# An antibody Fv against an Oscillochloridaceae transcriptional regulator

The target is a transcriptional regulator from Oscillochloridaceae, or possibly one domain of it: MQKTRLKLVTIITEAILEDRMVRELKQLGVRGYTVTGEVRGEGTRGLPTVDFDGQSVRIETLVGHELADQIMAYVAENYFADYAVIVYSLDAEVLRSEKYL

The starting Fv, numbered sequentially along each chain: VH: EVQLVESGGALVQPGRSLRLSCAASGFTFSESAMHWVRQAPGKGLEWVSGITSKSRYRGYADSVKGRFTISRDNAKNSLYLQVNSLRAEDTALYYCVKARDGFDPDDDEDHDISYWGQGTLVTVSS VL: DIVMTQFPLSLPVTPGEPASISCRSSQSLPEVFGNNLVDWYLQKPGQSPQLLIYLGSNRYSGVPDRFSGSGSGTDFTLKISRVEAEDVGVYYCMQSYVLLTFGQGTRLEIK

The two are predicted to dock like this:
Amino acid sequence: MQKTRLKLVTIITEAILEDRMVRELKQLGVRGYTVTGEVRGEGTRGLPTVDFDGQSVRIETLVGHELADQIMAYVAENYFADYAVIVYSLDAEVLRSEKYL
Amino acid sequence: EVQLVESGGALVQPGRSLRLSCAASGFTFSESAMHWVRQAPGKGLEWVSGITSKSRYRGYADSVKGRFTISRDNAKNSLYLQVNSLRAEDTALYYCVKARDGFDPDDDEDHDISYWGQGTLVTVSS
Amino acid sequence: DIVMTQFPLSLPVTPGEPASISCRSSQSLPEVFGNNLVDWYLQKPGQSPQLLIYLGSNRYSGVPDRFSGSGSGTDFTLKISRVEAEDVGVYYCMQSYVLLTFGQGTRLEIK
């Protein structure tokens, strides 16, 4: 079986942003994603303020290297100033690459 | 076409409760965030509550926190607002609102706008 | 919560003259794919609010070209190049970046 190198892009964001972030990823060209609810953690900006009574969610997608860079730049430009958002990528190998490209 | 039909508004005494409902059609309800917006007679528009598509976030205006509960049933394409401990200042027309789920005005306008129902009237008086 | 503050709250206008309504947000609103997430509504007496401008500057179907929206950051503007009698009503700005919040409304009247 042929292995393909992709990026696993992970976004940890406030639950209030879940629906918008998913739509924005689709508009950037993401074909598939997974959302995990009820994520807990602490970042350098802390948890959401008391005015946002929500949870964090984890959104994961497997994409090509160019789209991974585009996603990370997009999230940084549009979210880092105002929200507790984490985005990062990891190298990954997959067997059914046509599902992700 | 997107349709939102509210129901459950009534004339009630202060301290009573109501359950407002919104039947949705014409879009994938389970993928859209939803809101309740109200307008008191002669007053402006006020956001009341919002809920994300999978109910992982529920938000409330300060004026209704602790008294109102938003919920949804994605299998029935229905949005709800339980309104408890009603006060005279809760008298308003309550609108069900579908949030935009798109950002490209050149492709599909249907995703770029919010849709509003016609509203259901809640009157709280002695 | 993102607070939207409208100015002016009352706007008497002579027919045929321009009008301008300002809306200021309590935090900077980023553009999403080049569009700000501010919409403008008109509520005519006895009616539900009707959409005029969406995604910052886009006229909704059927809205005359004398209406225009602009702005970025914290400052957003609705302009009417020549006010007509049918434009009477209350104008609302709404942000849809995080939840929905509305300005207080601007009552436009013919003087």
């Amino acid at each position: 079986m042929q292995k393909t190198r992709l990026k696993l892009v992970t976004i940890i964001t406030e639950a209030i942003l879940e629906d918008r972030m998913v739509r924005e990823l689709k508009q950037l060209g993401v074909r598939g994603y997974t959302v995990t609810g009820e994520v807990r953690g602490e970042g350098t900006r802390g948890l959401p303020t008391v005015d946002f009574d929500g949870q964090s969610v984890r959104i994961e997608t497997l994409v090509g290297h160019e789209l991974a860079d585009q996603i990370m730049a997009y999230v940084a430009e549009n979210y880092f100033a105002d929200y507790a958002v984490i985005v990062y990528s990891l190298d990954a190998e997959v067997l059914r690459s046509e599902k992700y490209l | 076409e997107v349709q939102l039909v509210e129901s459950g508004g009534a004339l009630v005494q202060p301290g009573r409760s109501l359950r407002l409902s919104c039947a949705a059609s014409g879009f994938t309800f389970s993928e859209s965030a939803m809101h309740w917006v109200r307008q008191a007679p002669g007053k402006g528009l006020e956001w009341v509550s919002g809920i994300t598509s999978k109910s992982r976030y529920r938000g409330y205006a300060d004026s209704v926190k602790g008294r109102f509960t938003i919920s949804r049933d994605n299998a029935k394409n229905s949005l709800y607002l339980q309104v408890n401990s009603l006060r005279a200042e809760d008298t308003a027309l309550y609108y069900c609102v579908k949030a935009r789920d798109g950002f490209d005005p050149d492709d599909d306008e249907d995703h770029d706008i919010s849709y509003w129902g016609q509203g259901t009237l809640v009157t709280v008086s002695s | 919560d993102i607070v939207m503050t409208q100015f002016p709250l009352s706007l008497p206008v002579t027919p045929g003259e321009p009008a301008s309504i300002s809306c200021r947000s309590s935090q900077s609103l980023p553009e999403v794919f080049g569009n700000n997430l501010v919409d403008w509504y008109l509520q005519k007496p006895g009616q539900s609010p009707q959409l005029l401008i969406y995604l910052g500057s886009n006229r909704y179907s059927g809205v005359p070209d004398r209406f225009s929206g602009s702005g970025s950051g914290t400052d957003f503007t609705l302009k009417i190049s020549r006010v007509e009698a049918e434009d009477v009503g209350v104008y609302y700005c709404m942000q849809s970046y995080v939840l929905l919040t509305f300005g207080q409304g601007t009552r436009l009247e013919i003087k």

All structures and outcomes here are computed predictions, untested by experiment.

## Heavy CDR-H1 and CDR-H2, with light CDR-L1

The variant with heavy p.Ala33Glu, heavy p.Thr52Arg and light p.Glu31His is predicted to lose much of its affinity. No reliable binding arrangement emerges. Heavy Ala33 and light Glu31 only graze target Asp19 and Asn78, while heavy Thr52 rests on target Ile16. An acid beside an aspartate and a long cation against a hydrophobic residue are both plausible liabilities.

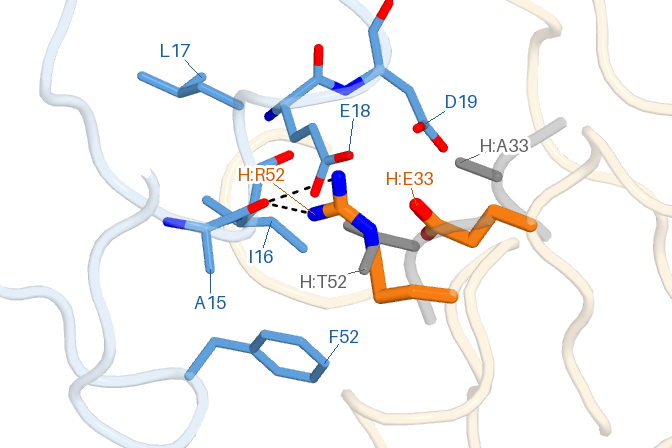
Heavy p.Thr52Arg and p.Ala33Glu near target Ile16 and Asp19, with old side chains gray, new ones orange and target residues blue. The close-ups each come from a single predicted structure, whose polar contacts are dashed; the discussion ignores those that don't recur across predictions.

For heavy p.Tyr57Gln, heavy p.Asp104Ile and light p.Phe33Leu, the predicted binding verdict is much worsened. The model cannot place this variant with confidence. Two aromatic rings go at once: heavy Tyr57 covers target Ala15, Ile16 and Phe52, and light Phe33 lies against target Glu24, Gln27, Leu28 and Tyr74. Their loss probably outweighs the change at heavy Asp104, which merely brushes target Gln27.

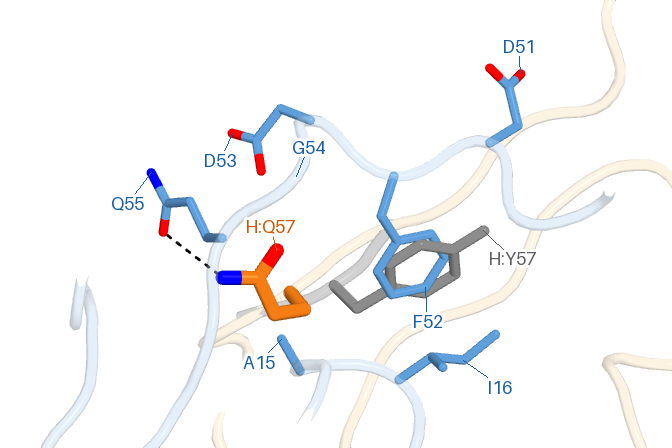
Heavy p.Tyr57Gln with target Ala15, Ile16 and Phe52.

The binder is altered by heavy p.Ala33Leu and p.Tyr57Phe, and its modelled grip tightens. Heavy Leu33 only skims target Asp19, as alanine does. Heavy Phe57 keeps target Ala15 and Ile16 but lets go of Phe52. Dropping a hydroxyl may suit this nonpolar patch, though the contacts show no clear gain. Both swaps enter the working design.

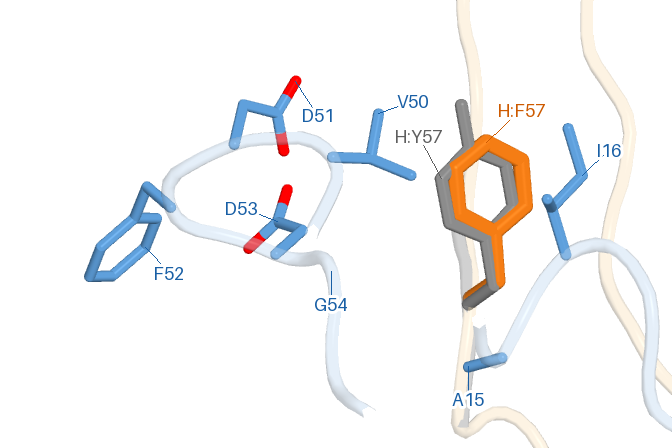
Heavy p.Tyr57Phe beside target Ala15, Ile16 and Phe52.

## The light loops and the target helices

The variant carrying heavy p.Ser114Ile, light p.Glu31Gln and light p.Val32Ala is expected to gain affinity. Heavy position 114, in CDR-H3, makes no lasting contact before or after. Light Gln31 grazes target Tyr74 and Asn78, and light Ala32 eases off target Glu24.

Elsewhere, heavy Leu33 settles against target Asp19, heavy Asp101 forms a salt bridge with target Arg23, and light Tyr97 hydrogen-bonds to target Asp82. A smaller, less acidic CDR-L1 may let the whole Fv seat better. All three swaps are kept.

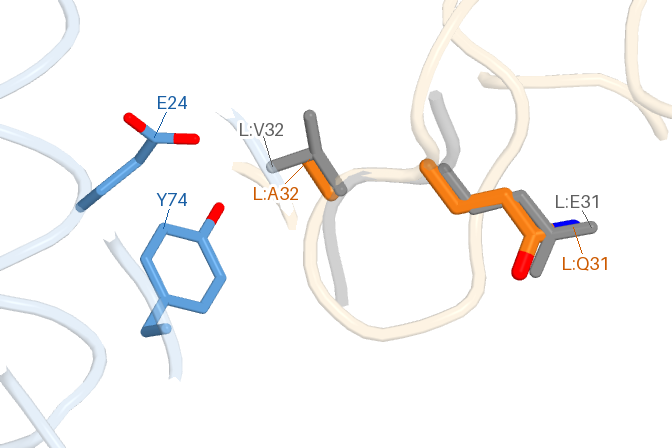
Light p.Val32Ala and p.Glu31Gln near target Glu24 and Tyr74.

With light p.Pro30Ala and p.Phe33Arg, the computed verdict is worsened binding. Light position 30 leaves target Asn78, and light Arg33 holds none of the ring's partners, not even the acidic Glu24. Light Ala32 gains a backbone hydrogen bond to target Asn78, but heavy Leu33 and Arg56 slip from target Asp19 and Gly37. The patch around target Leu28 and Tyr74 appears to prefer a ring to a charge.

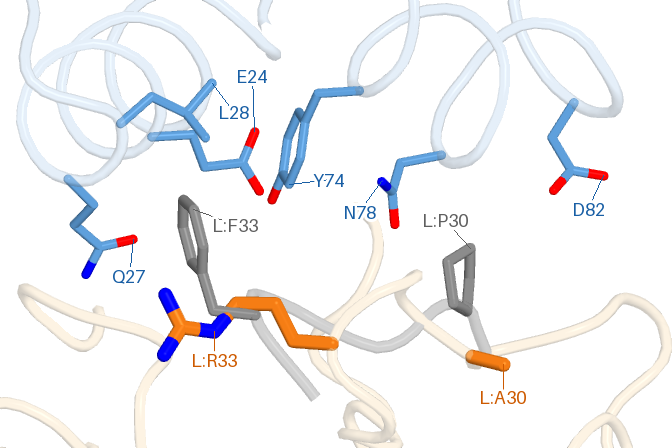
Light p.Phe33Arg and p.Pro30Ala with target Glu24, Leu28, Tyr74 and Asn78.

Heavy p.Leu33Thr, light p.Leu37Val and light p.Val98Leu leave the predicted grip about as it was. Heavy Thr33 exchanges packing for hydrogen bonds to target Asp19. Light Val37 gives up a faint touch on target Arg20, and light Leu98, in CDR-L3, meets target Ile16 and Tyr83 just as valine does. Light Tyr97 loses its bond to the target Asn78 backbone, so gains and losses may cancel. The working design is unchanged.

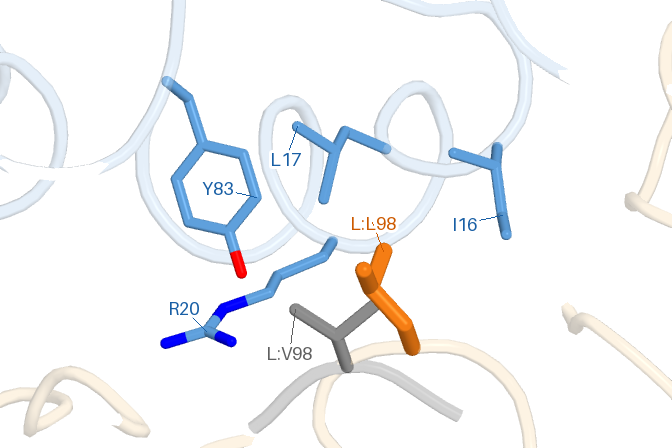
Light p.Val98Leu beside target Ile16 and Tyr83.

## Heavy-chain contacts from target Ala15 to Lys26

The variant with heavy p.Arg56Pro, heavy p.Phe57Val and light p.Gln27Ala is predicted to lose affinity sharply. Its position on the target is uncertain. Proline cannot reproduce the salt bridge from heavy Arg56 to target Glu18 and may distort CDR-H2, while valine offers target Ala15 and Ile16 less surface. Light Gln27 has only a marginal contact to lose, with target Asp82.

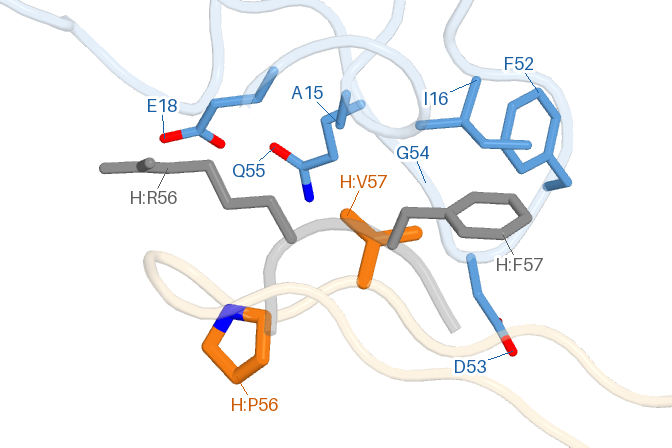
Heavy p.Phe57Val and p.Arg56Pro, laid onto the earlier design's pose, with target Ala15, Ile16 and Glu18.

For heavy p.Arg56Tyr, heavy p.Asp101Asn and light p.Ser28Arg, the modelled verdict is worsened binding. Heavy Tyr56 lies against target Gly37 and Val57 but abandons Glu18. Heavy Asn101 still touches target Arg23, without the salt bridge or backbone hydrogen bond, and light Arg28 loses serine's slight contact with target Asp82. Heavy Lys54 takes over pairing with target Glu18, apparently too little compensation for the lost charge pairs.

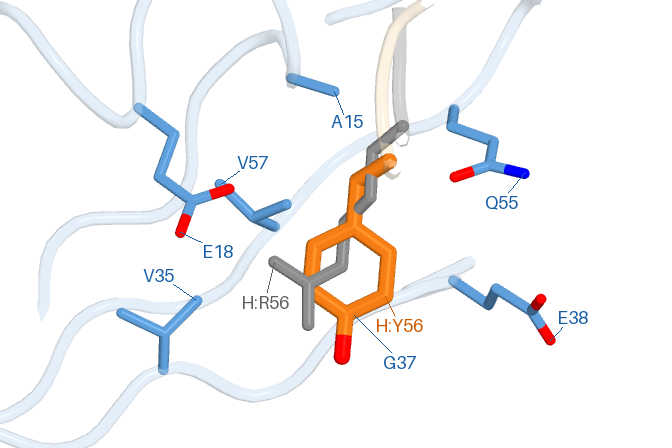
Heavy p.Arg56Tyr among target Glu18, Gly37 and Val57.

The heavy chain is altered by p.Glu31Ala, p.Phe57Tyr and p.Asp101Trp, and the computed grip loosens greatly. No dependable complex results. In the working design, heavy Glu31 pairs with target Lys26, and both it and heavy Asp101 bond to target Arg23. Since the starting design accommodates heavy Tyr57, stripping two acids from this basic patch is the likelier cause.

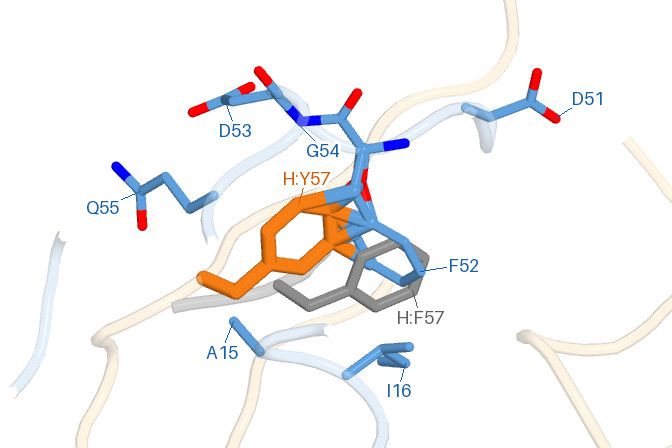
Heavy p.Phe57Tyr near target Ala15, Ile16 and Phe52.

The variant bearing heavy p.Ser32Arg, p.Thr52Ile and p.Asp104Gly is expected to lose a great deal of affinity. The model finds no convincing fit. Heavy Ser32 hydrogen-bonds to target Arg23, so arginine there would bring like charges together. Isoleucine may crowd target Ile16, and glycine may make CDR-H3 more flexible, but these effects cannot be separated.

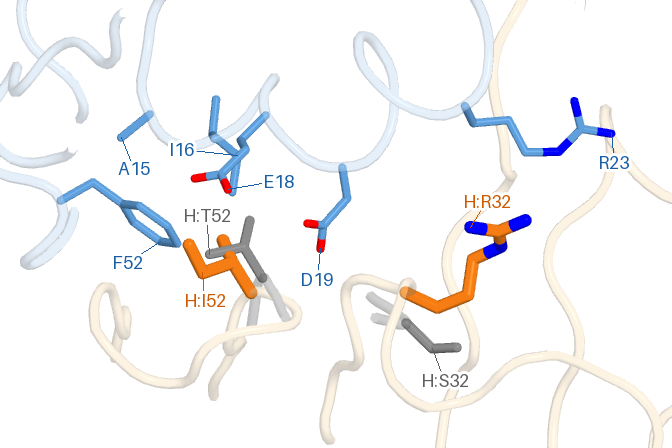
Heavy p.Thr52Ile and p.Ser32Arg with target Ile16, Asp19 and Arg23.

With heavy p.Thr52Phe, heavy p.Asp101Glu and light p.Phe33Met, predicted binding is much worsened. The docking is again unresolved. Heavy position 52 grows bulky against target Ile16, heavy Glu101 keeps its charge but changes its reach toward target Arg23, and flexible methionine replaces the light-chain ring on target Leu28 and Tyr74. Shape may matter here as much as chemical class.

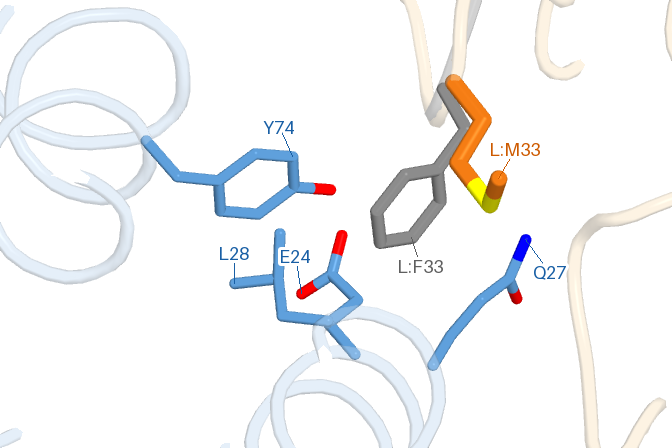
Light p.Phe33Met, laid onto the earlier design's pose, with target Glu24, Gln27, Leu28 and Tyr74.

Heavy p.Leu33Phe, p.Arg56Gly and p.Phe57Pro loosen the modelled grip severely. No trustworthy contacts can be read. Heavy Phe33 may be too large beside target Asp19, while glycine and proline remove the charge facing target Glu18 and the ring covering target Ala15 and Ile16. They may also reshape CDR-H2.

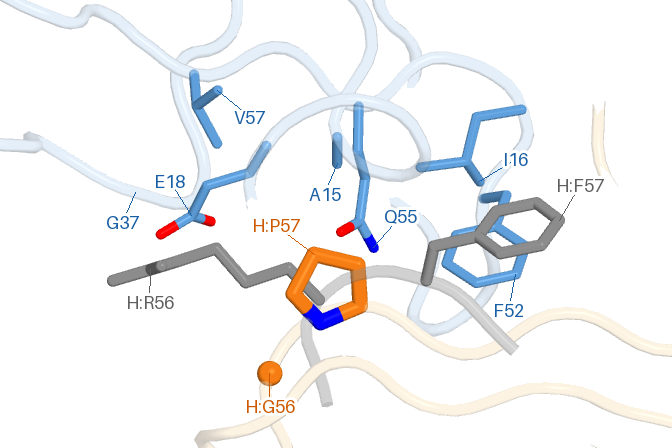
Heavy p.Phe57Pro and p.Arg56Gly near target Ala15, Ile16 and Glu18.

## The light loops around target Asn78 to Tyr83

The light p.Pro30Gly variant is predicted to gain affinity. Proline sits against target Asn78, whereas glycine makes no lasting contact. Light Tyr97 now also presses on target Asp82, although heavy Phe57 loses the contact with target Phe52 that it has regained in the working design. A freer CDR-L1 backbone may help the neighbouring loop settle. This swap, tested alone, is carried forward.

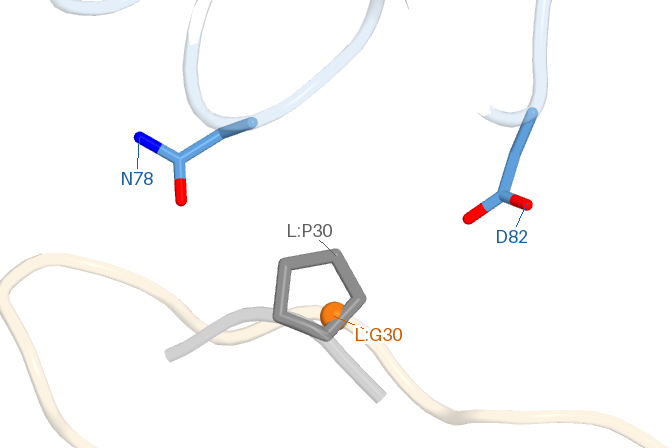
Light p.Pro30Gly with target Asn78 and Asp82.

For heavy p.Asp112Asn, light p.Asn35Tyr and light p.Val98Leu, the computed verdict is improved binding. Neither heavy position 112 nor light position 35 steadily touches the target, before or after. Light Val98 by now reaches only target Tyr83, and the longer leucine spans both Tyr83 and Ile16. That bridge may help, but leucine also appears in the earlier neutral variant, so credit remains shared. All three swaps join the working design.

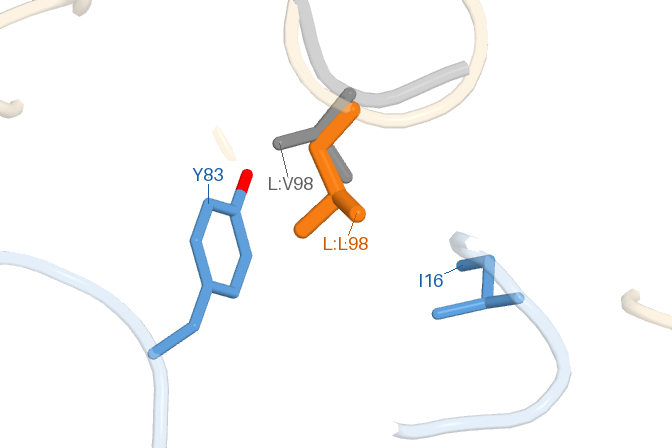
Light p.Val98Leu with target Ile16 and Tyr83.

The light chain is altered by p.Gly30Asn, p.Tyr97Glu and p.Leu98Tyr, and its predicted grip loosens greatly. Light Asn30 bonds to the target Asn78 backbone, and light Tyr98 adds target Glu14 and Leu17 to leucine's partners. Light Glu97 keeps a backbone bond to target Arg20 and bonds to Tyr83, but loses the ring's packing on Arg20 and all contact with Asp82. The new contacts seem not to offset replacing that ring with an acid near an aspartate.

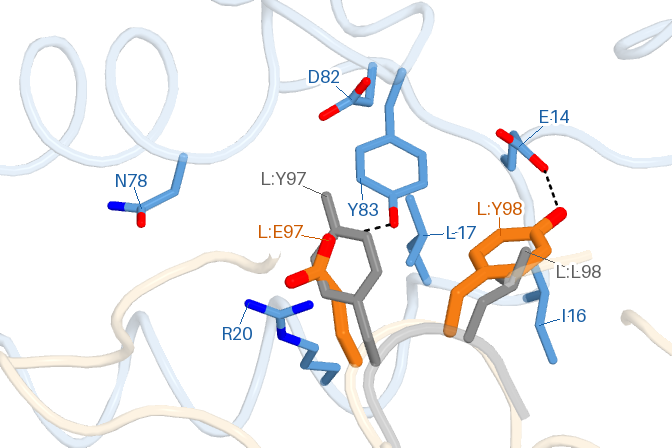
Light p.Tyr97Glu and p.Leu98Tyr among target Glu14, Ile16, Arg20, Asp82 and Tyr83.

The variant with heavy p.Glu31Tyr, light p.Phe33Ile and light p.Tyr97Val is expected to lose much of its affinity. It has no credible placement on the target. The swaps remove the acid paired with target Lys26, the ring on target Leu28 and Tyr74, and the ring on target Arg20, Asp82 and Tyr83. Branched aliphatic side chains probably cannot cover the same surfaces.

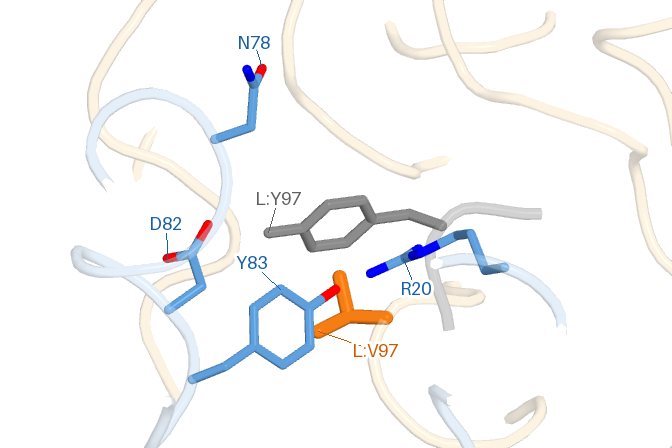
Light p.Tyr97Val with target Arg20, Asp82 and Tyr83.

## The whole interface

The best design is predicted to bind far better than the start, with a confidently modelled interface. It carries heavy p.Ala33Leu, p.Tyr57Phe, p.Asp112Asn and p.Ser114Ile, and light p.Pro30Gly, p.Glu31Gln, p.Val32Ala, p.Asn35Tyr and p.Val98Leu.

Its sequence is: VH: EVQLVESGGALVQPGRSLRLSCAASGFTFSESLMHWVRQAPGKGLEWVSGITSKSRFRGYADSVKGRFTISRDNAKNSLYLQVNSLRAEDTALYYCVKARDGFDPDDDEDHNIIYWGQGTLVTVSS VL: DIVMTQFPLSLPVTPGEPASISCRSSQSLGQAFGYNLVDWYLQKPGQSPQLLIYLGSNRYSGVPDRFSGSGSGTDFTLKISRVEAEDVGVYYCMQSYLLLTFGQGTRLEIK

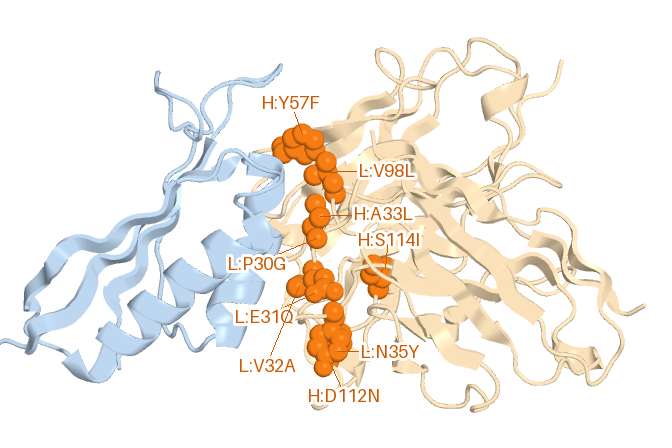
The final complex, with the target pale blue, the binder pale orange and side chains that differ from the start as orange spheres.

The predictions favor three aromatic anchors: heavy Phe57 on target Ala15 and Ile16, light Phe33 on the patch around target Leu28 and Tyr74, and light Tyr97 across target Arg20, Asp82 and Tyr83. Compact heavy Thr52 and aliphatic light Leu98 and Leu99 complete the cover of target Ile16, while heavy Phe103 rests on target Glu24.

They also favor matched charges, with heavy Arg56 facing target Glu18, heavy Asp101 facing target Arg23 and heavy Glu31 facing target Lys26. Heavy Ser53 hydrogen-bonds to target Asp19, beside which heavy position 33 appears to accept leucine or threonine.

Variants that remove the rings, break the charge pairs or enlarge heavy position 52 are disfavored, though each such swap comes with others. The predicted gains come with conservative swaps at the interface and changes at its edge, including a small, flexible glycine at light position 30.